The target is a bacterial protein containing a polymerase nucleotidyl transferase domain. Its binding site spans helices, strands and loops, mixing aromatic and aliphatic side chains with acidic ones. All structures and outcomes described here come from computation, and none has been checked by experiment.

Target sequence: MVKKTINKKVLNQILHFSNLLKEEGISYDKLILFGSFAKGTNHKYSDIDLCVVSKIFDKDYQGWFDRLWRIKSKEDIDINPMPFTPDDLTNKYYTLASEIRKTGIVIQ

Starting minibinder, 80 residues: SIFNEKIKKLKEQAKEKKVSKERILKYAEKALKIVKSEEFKKKLEIFIKAVKESKDEDISSDKLAFELTYLLQNYVYRNQ

Co-folded model of the target and the binder:
């Protein structure tokens, strides 16, 4: 079993973002860190790639994408939120899902 | 740079309303010719292969467009 260490500053930003989601009444099944921070290839100015998993994203995907980005932007959070449904995570033609399955780290 | 501006334009085109799978593929192929990073070339090649192999029932064009938008946004951001 490989233990992955997450930078405390990164974790704190994710937890802050999760609180903003709760304040907005946005329910989710889990949050999955992916991208450079999950792979350990990040640098000083890397964004935090964060998958937000919820069945509510099944309809009006563009609206949910825009809403998540507005939430991060008003608090100046360096997170790139990506709405996913549970079904998206298993879709082999959604290549971003493959990266998340291979290297993602479940935070909550 | 002039290359980043071209990628930004492709990103905005991928965000357009009712972008077809054919257009998504075309934009991804144009981006592949422009990007300099081997990491992003590889990501675009994998994306293009998945698009070409998929049917409409496998994944919606909306999801493909947002994935391309995400890839291009990340490229622009990292190469400023």
């Amino acid at each position: 079993m490989v233990k992955k260490t997450i930078n405390k500053k990164v974790l704190n930003q994710i937890l802050h973002f999760s609180n903003l989601l709760k304040e907005e009444g946005i329910s989710y099944d889990k949050l999955i860190l992916f991208g450079s921070f999950a792979k350990g290839t990040n640098h000083k100015y890397s964004d935090i790639d964060l998958c937000v998993v919820s069945k509510i994203f099944d309809k009006d995907y563009q609206g949910w994408f825009d809403r998540l980005w507005r939430i991060k932007s008003k608090e100046d959070i360096d997170i790139n939120p990506m709405p996913f449904t549970p079904d998206d995570l298993t879709n082999k033609y959604y290549t971003l899902a493959s990266e998340i399955r291979k290297t993602g780290i479940v935070i909550q | 740079s002039i290359f980043n501006e071209k990628i930004k334009k492709l990103k905005e085109q991928a965000k357009e309303k009712k972008v077809s799978k054919e257009r998504i593929l075309k934009y991804a192929e144009k981006a592949l010719k422009i990007v300099k990073s081997e990491e992003f070339k590889k990501k675009l090649e994998i994306f293009i292969k998945a698009v070409k192999e998929s049917k409409d029932e496998d994944i919606s064009s909306d999801k493909l467009a947002f994935e391309l938008t995400y890839l291009l946004q990340n490229y622009v951001y990292r190469n400023q």

Initially, binder helix 4 supplies most of the interface through K63, F66, E67, Y70 and Y77, assisted by helix 3 and the connecting loop. Each design makes replacements in the parent, the best sequence so far.

The K63L/E67D/Y70I variant shows reduced predicted binding. In the parent, K63 forms a salt bridge with target D88, E67 hydrogen-bonds to the backbone of target T95 and L96, and Y70 to target D49. Removing a charge, shortening an acid and losing a ring could each hurt, but the variant cannot be placed reliably.

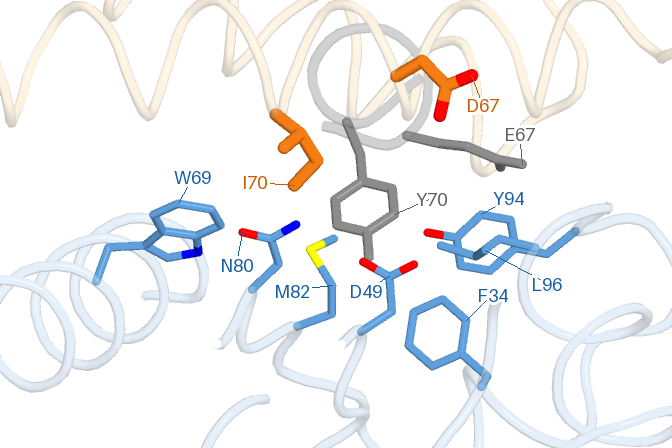
Y70I and E67D near target D49, M82, Y94 and L96, with old side chains gray, new ones orange and target residues blue. These views use one predicted model apiece and draw its polar contacts as dashes; the text follows the consensus of the predictions, so the two can differ.

Put simply, D58L/Y77L is expected to make the binder stick less tightly. Binder D58 originally rests against target Y93, its backbone bonding to target N91, while Y77 meets target D47. Leucine may suit that acidic neighbor poorly, although the new contacts are uncertain.

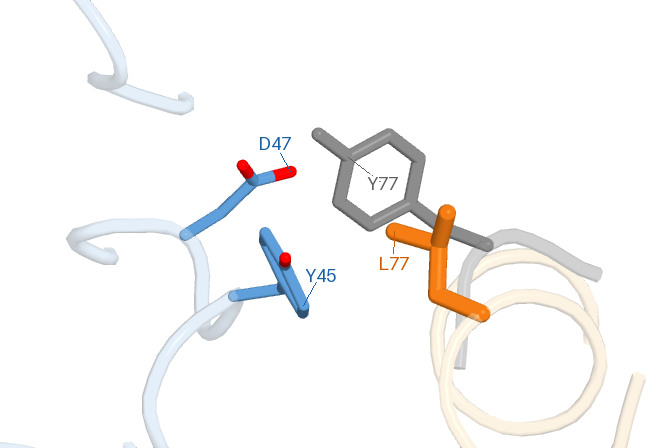
Y77L, overlaid on the parent's pose, beside target Y45 and D47.

Carrying K63E/Y77F, the modelled complex appears less stable than the parent. Its geometry is unresolved, but glutamate would plausibly repel target D88, which lysine attracts. Any cost of removing the binder's Y77 hydroxyl cannot be separated out.

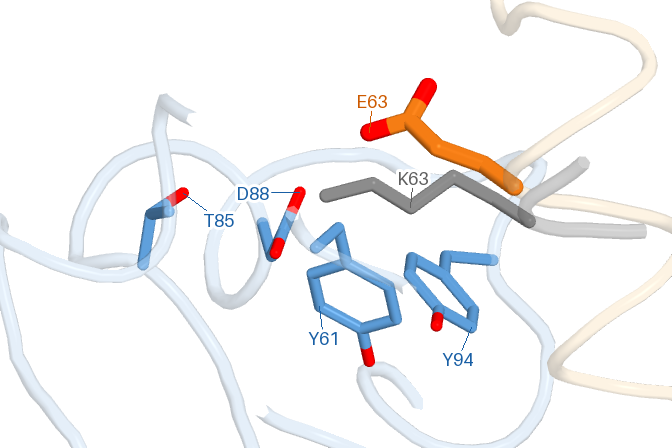
K63E among target Y61, T85, D88 and Y94.

I46L/S54I/E67L strongly disfavors predicted binding. The parent's I46 and S54 touch target T95 and Y93, respectively. No dependable structure emerges, but a leucine side chain cannot accept the hydrogen bonds that binder E67 receives from the target backbone, a likely contributor.

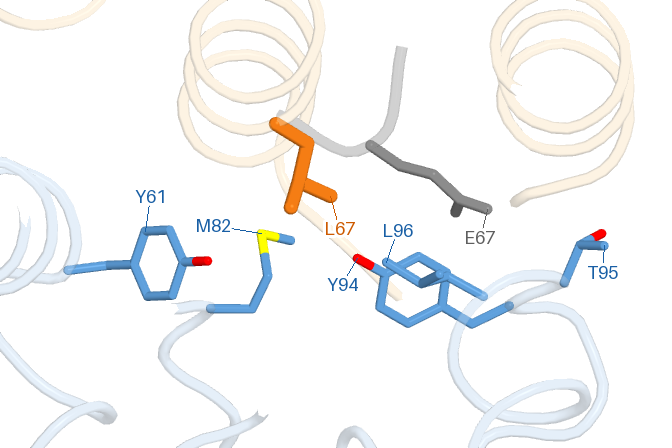
E67L beside target Y94, T95 and L96.

A50I/D58V/Y77K is computed to be a worse binder. Binder A50 only grazes target Y93 and T95, so isoleucine might crowd them, while the other replacements alter side chains facing target Y93 and D47. Without a trustworthy placement, the cause stays open.

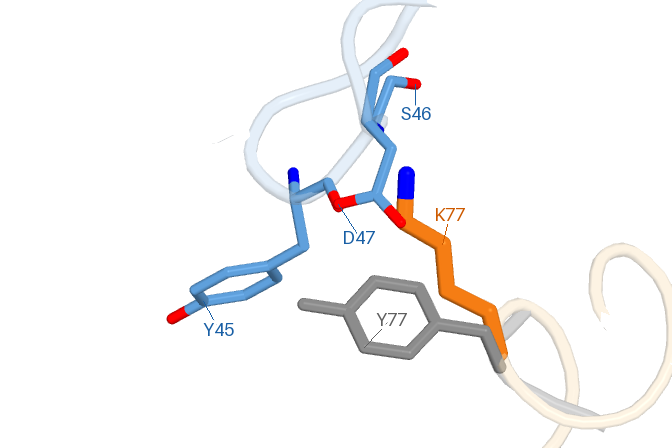
Y77K, superimposed on the parent's pose, near target Y45, S46 and D47.

K63R/Y70F, compared with the parent, is predicted to roughly preserve affinity. Arginine keeps the salt bridge to target D88 and also reaches target Y94. Phenylalanine gives up the hydrogen bond to target D49 but lies among target F34, F65, W69, M82 and L96, suggesting that the ring matters more than its hydroxyl. Neither replacement is kept.

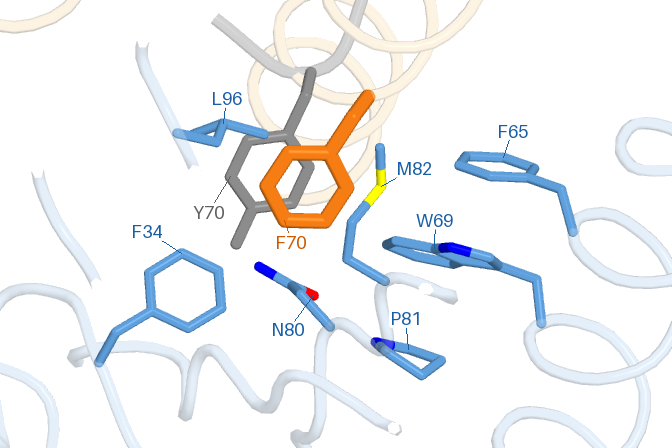
Y70F surrounded by target F34, F65, W69, M82 and L96.

The I46H variant shows essentially unchanged predicted binding. Histidine on helix 3 leans against target T95 as isoleucine does, so this contact seems not to require an aliphatic side chain. The starting sequence remains the parent.

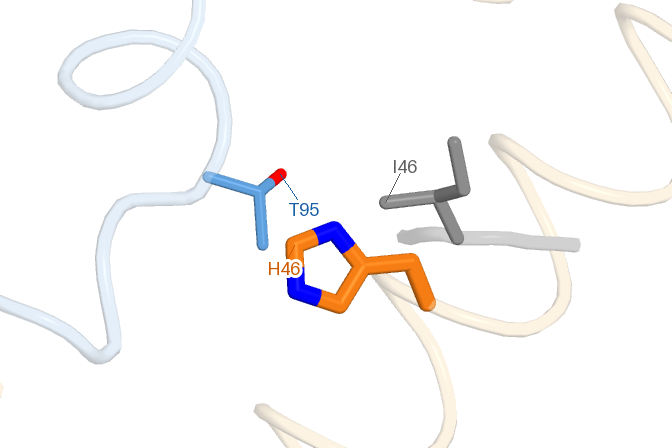
I46H next to target T95.

In short, K43V/F66A is expected to loosen binding greatly. Valine removes a positive charge near target K39, which ought to be harmless, but alanine deletes the ring lying against target Y61, Q62 and M82. That lost packing is the likelier cause, though the replacements come together and the new arrangement is uncertain.

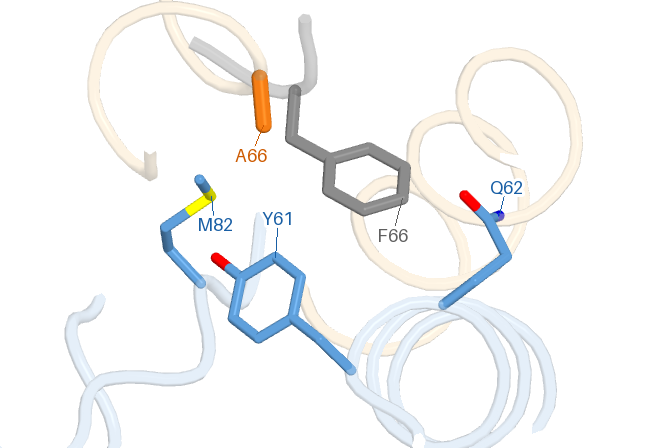
F66A, laid over the parent's pose, with target Y61, Q62 and M82.

With K15R/F66Y, the modelled complex appears more stable, and this design becomes the parent. On helix 1, R15 reaches target Q62, whereas lysine had no steady partner. Y66 stays against target Y61 and Q62 and trades target M82 for F65. Elsewhere, binder K11 gains a salt bridge to target D66, and binder S60 and L64 engage target Y94, while E67 loses a hydrogen bond to target T95 but keeps those to the backbone. The benefit may come from this broader interface, and neither replacement can claim it alone.

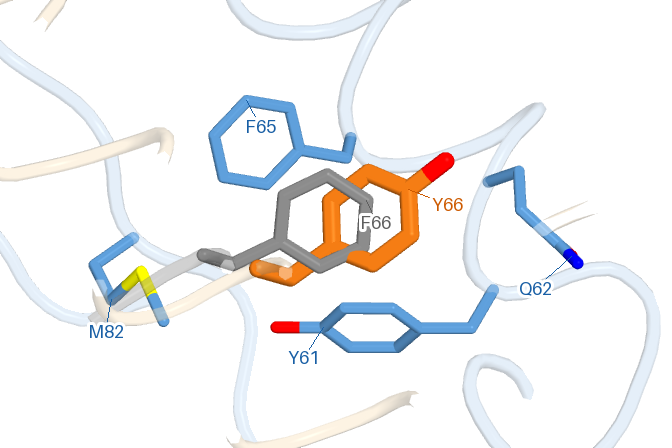
F66Y among target Y61, Q62, F65 and M82.

L64F/Y70I, within helix 4, strongly disfavors predicted binding. In this parent, Y70 nestles among target F34, F65, W69, N80, P81, M82 and L96, hydrogen-bonding to target D49 and the N80 backbone. Isoleucine touches only target W69 and M82, probably leaving the pocket underfilled. Binder position 64 also shifts from target Y94 to Y93, and the binder's K11 salt bridge and S60 hydrogen bond disappear, so the blame may be shared.

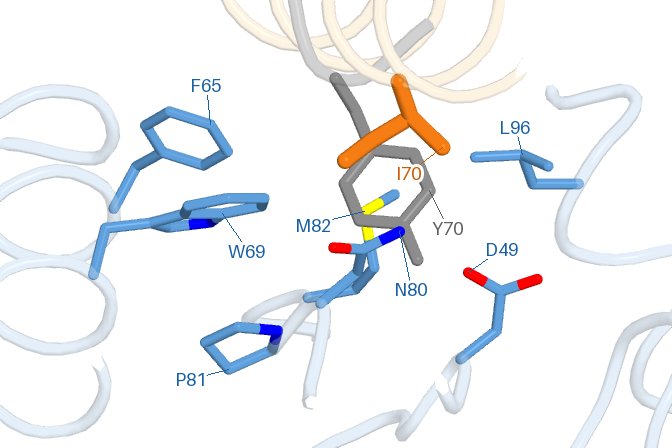
Y70I with target D49, F65, W69, N80 and M82.

N74L is computed to be a worse binder. Asparagine on helix 4 hydrogen-bonds to target D49 and N80, whereas leucine merely touches the latter. Contacts shift elsewhere too: binder K43 gains a salt bridge to target E99, but S60 loses its bond to target Y94. A bulky, wholly nonpolar side chain seems ill suited to this polar spot.

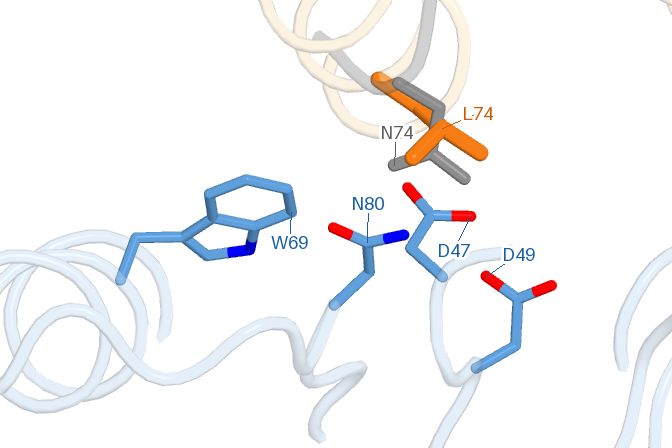
N74L near target D47, D49, W69 and N80.

S60P/L71F is predicted to leave affinity about level with the parent, and is not retained. Phenylalanine makes fuller contact with target L96 than leucine does. Proline, which lacks a backbone amide hydrogen, loses the loop's hydrogen bond to target Y94, so gain and loss may cancel.

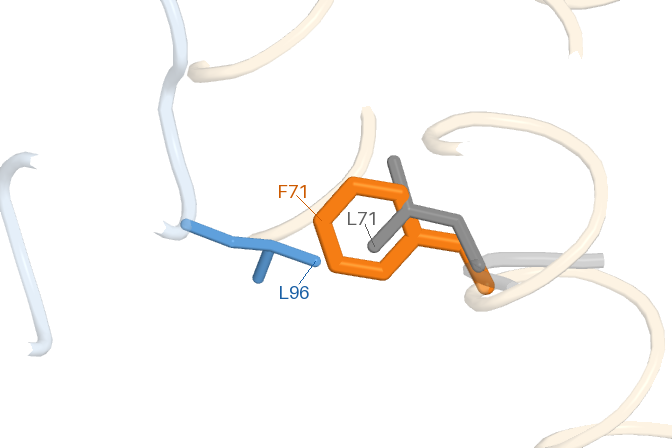
L71F beside target L96.

The I59T/E67D variant shows weaker predicted binding. Threonine preserves the loop's contacts with target Y93 and Y94. Aspartate bonds to target T95 but loses glutamate's bond to the target L96 backbone and its packing against target F84, Y94 and L96. Shorter reach is a plausible explanation, although the more polar residue at binder position 59 may contribute.

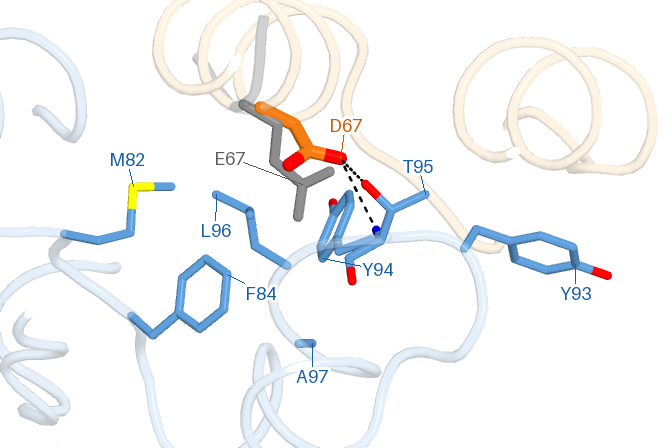
E67D among target F84, Y94, T95 and L96.

Put simply, K63D/Y66E/Q73F is expected to make the binder hold far less tightly. It places an acid where lysine pairs with target D88, another where tyrosine meets target Y61 and F65, and a ring where glutamine touches target W69. Repulsion and lost aromatic packing are reasonable suspects, but no reliable structure confirms them.

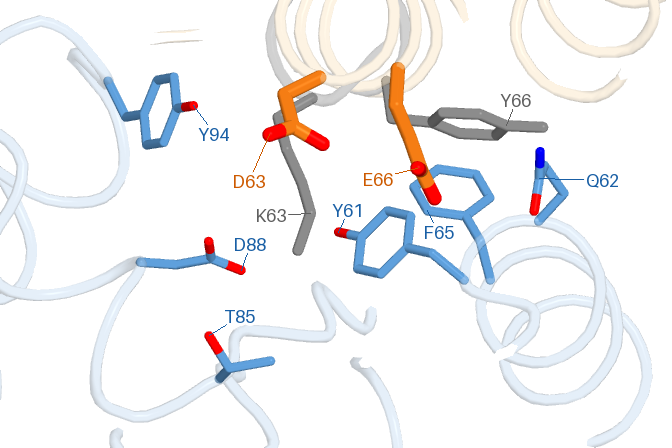
K63D and Y66E, overlaid on the parent's pose, near target Y61, F65 and D88.

Carrying I59V, the modelled complex appears more stable, and valine passes into the parent. The smaller loop residue touches target Y93 and Y94 just as isoleucine does, while the distant binder Y77 gains contact with target W69. These contacts do not clearly explain the improvement.

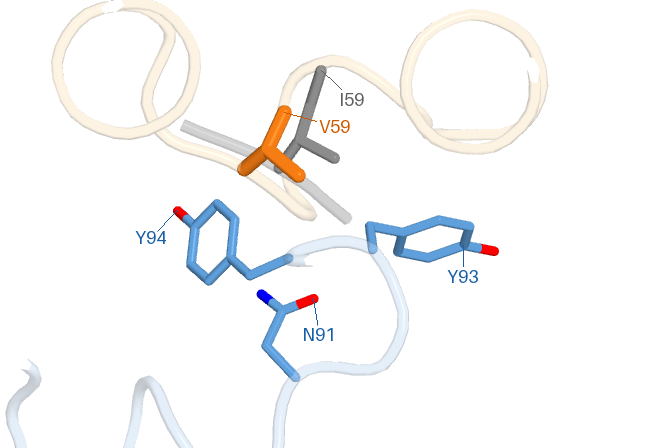
I59V beside target N91, Y93 and Y94.

A14V/D62T favors predicted binding, and both replacements are kept. Valine on helix 1 settles against target Q62, which alanine only brushes. Binder position 62 has no steady contact before or after, though shedding a negative charge near a site with several acids could also help.

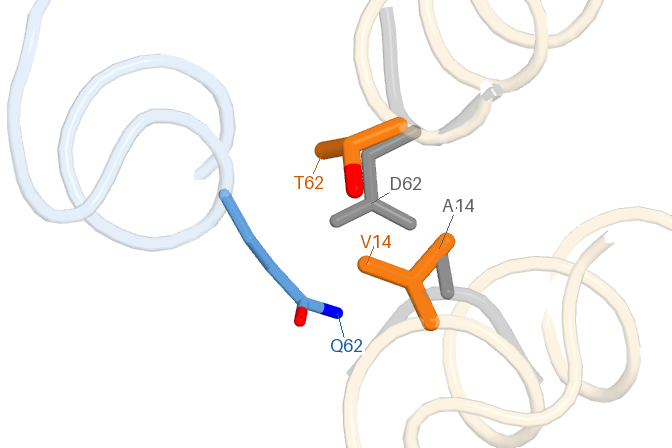
A14V and D62T with target Q62.

R23L/I46E/N74T is computed to be a better binder and becomes the parent. Position 23, on helix 2, has no steady target contact either way, and E46 loosens the contact with target T95. T74 loses asparagine's hydrogen bonds but rests against target W69 as well as N80, so those bonds appear dispensable. Binder K43 gains a salt bridge to target E99 while nearing target K39, T62 meets target Y61, and Y77 leaves target W69. No single replacement can be credited.

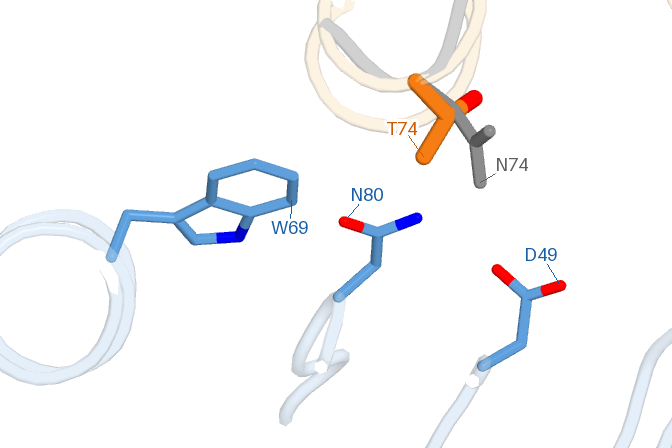
N74T near target D49, W69 and N80.

Y66N, compared with the parent, is predicted to reduce affinity and is dropped. Asparagine retains the hydrogen bond to target Q62 and contact with target Y61, but loses the ring's packing against target Q62 and F65. New contacts from helix 1 apparently fail to compensate. Made alone, this replacement is the clearest evidence for an aromatic residue here.

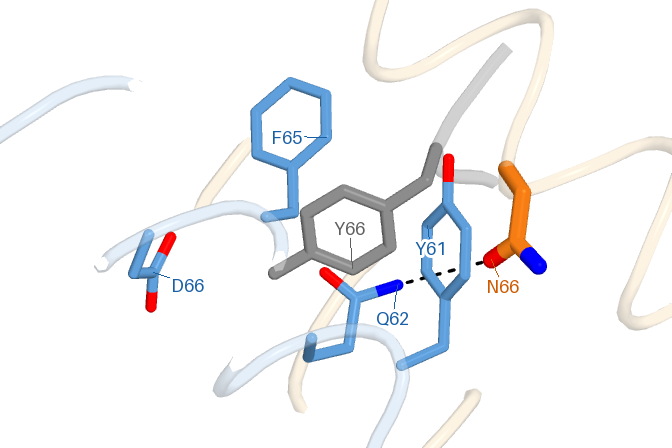
Y66N among target Y61, Q62, F65 and D66.

The best design overall carries A14V/K15R/R23L/I46E/I59V/D62T/F66Y/N74T. It is predicted to bind far better than the start, with a confidently modelled interface.

Final sequence: SIFNEKIKKLKEQVREKKVSKELILKYAEKALKIVKSEEFKKKLEEFIKAVKESKDEDVSSTKLAYELTYLLQTYVYRNQ

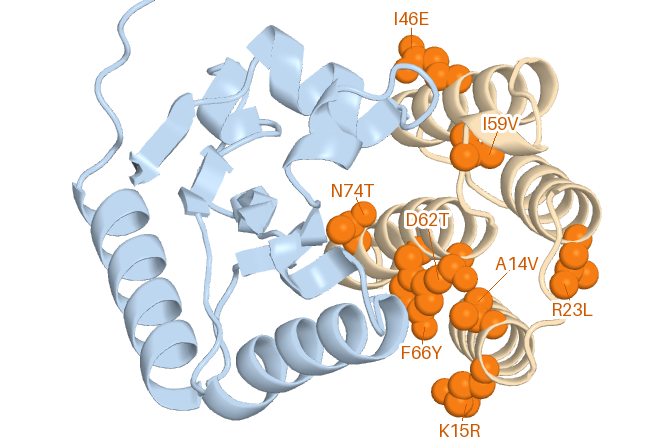
The final complex, with the target pale blue, the binder pale orange and side chains that differ from the start as orange spheres.

For this target, the predictions favor a binder anchored by helix 4. They favor aromatic rings at position 66, against target Y61, Q62 and F65, and at 70, in the pocket around target M82. Position 67 appears to need glutamate's reach to the backbone of target T95 and L96, and position 63 a lysine or arginine facing target D88. Further along, the best design puts a compact threonine at 74, retains Y77 against target D47, and pairs R78 with target D47 and D49.

Around this core, the predictions favor valine at binder position 59 against target Y93 and Y94, and designs in which helix 1 reaches target Q62 and D66, while binder position 46 appears tolerant. They disfavor leucine at 74 and designs that remove the ring at 66 or 70, shorten or neutralize E67, or put an acid at 63, although several of these lessons rest on replacements made in combination.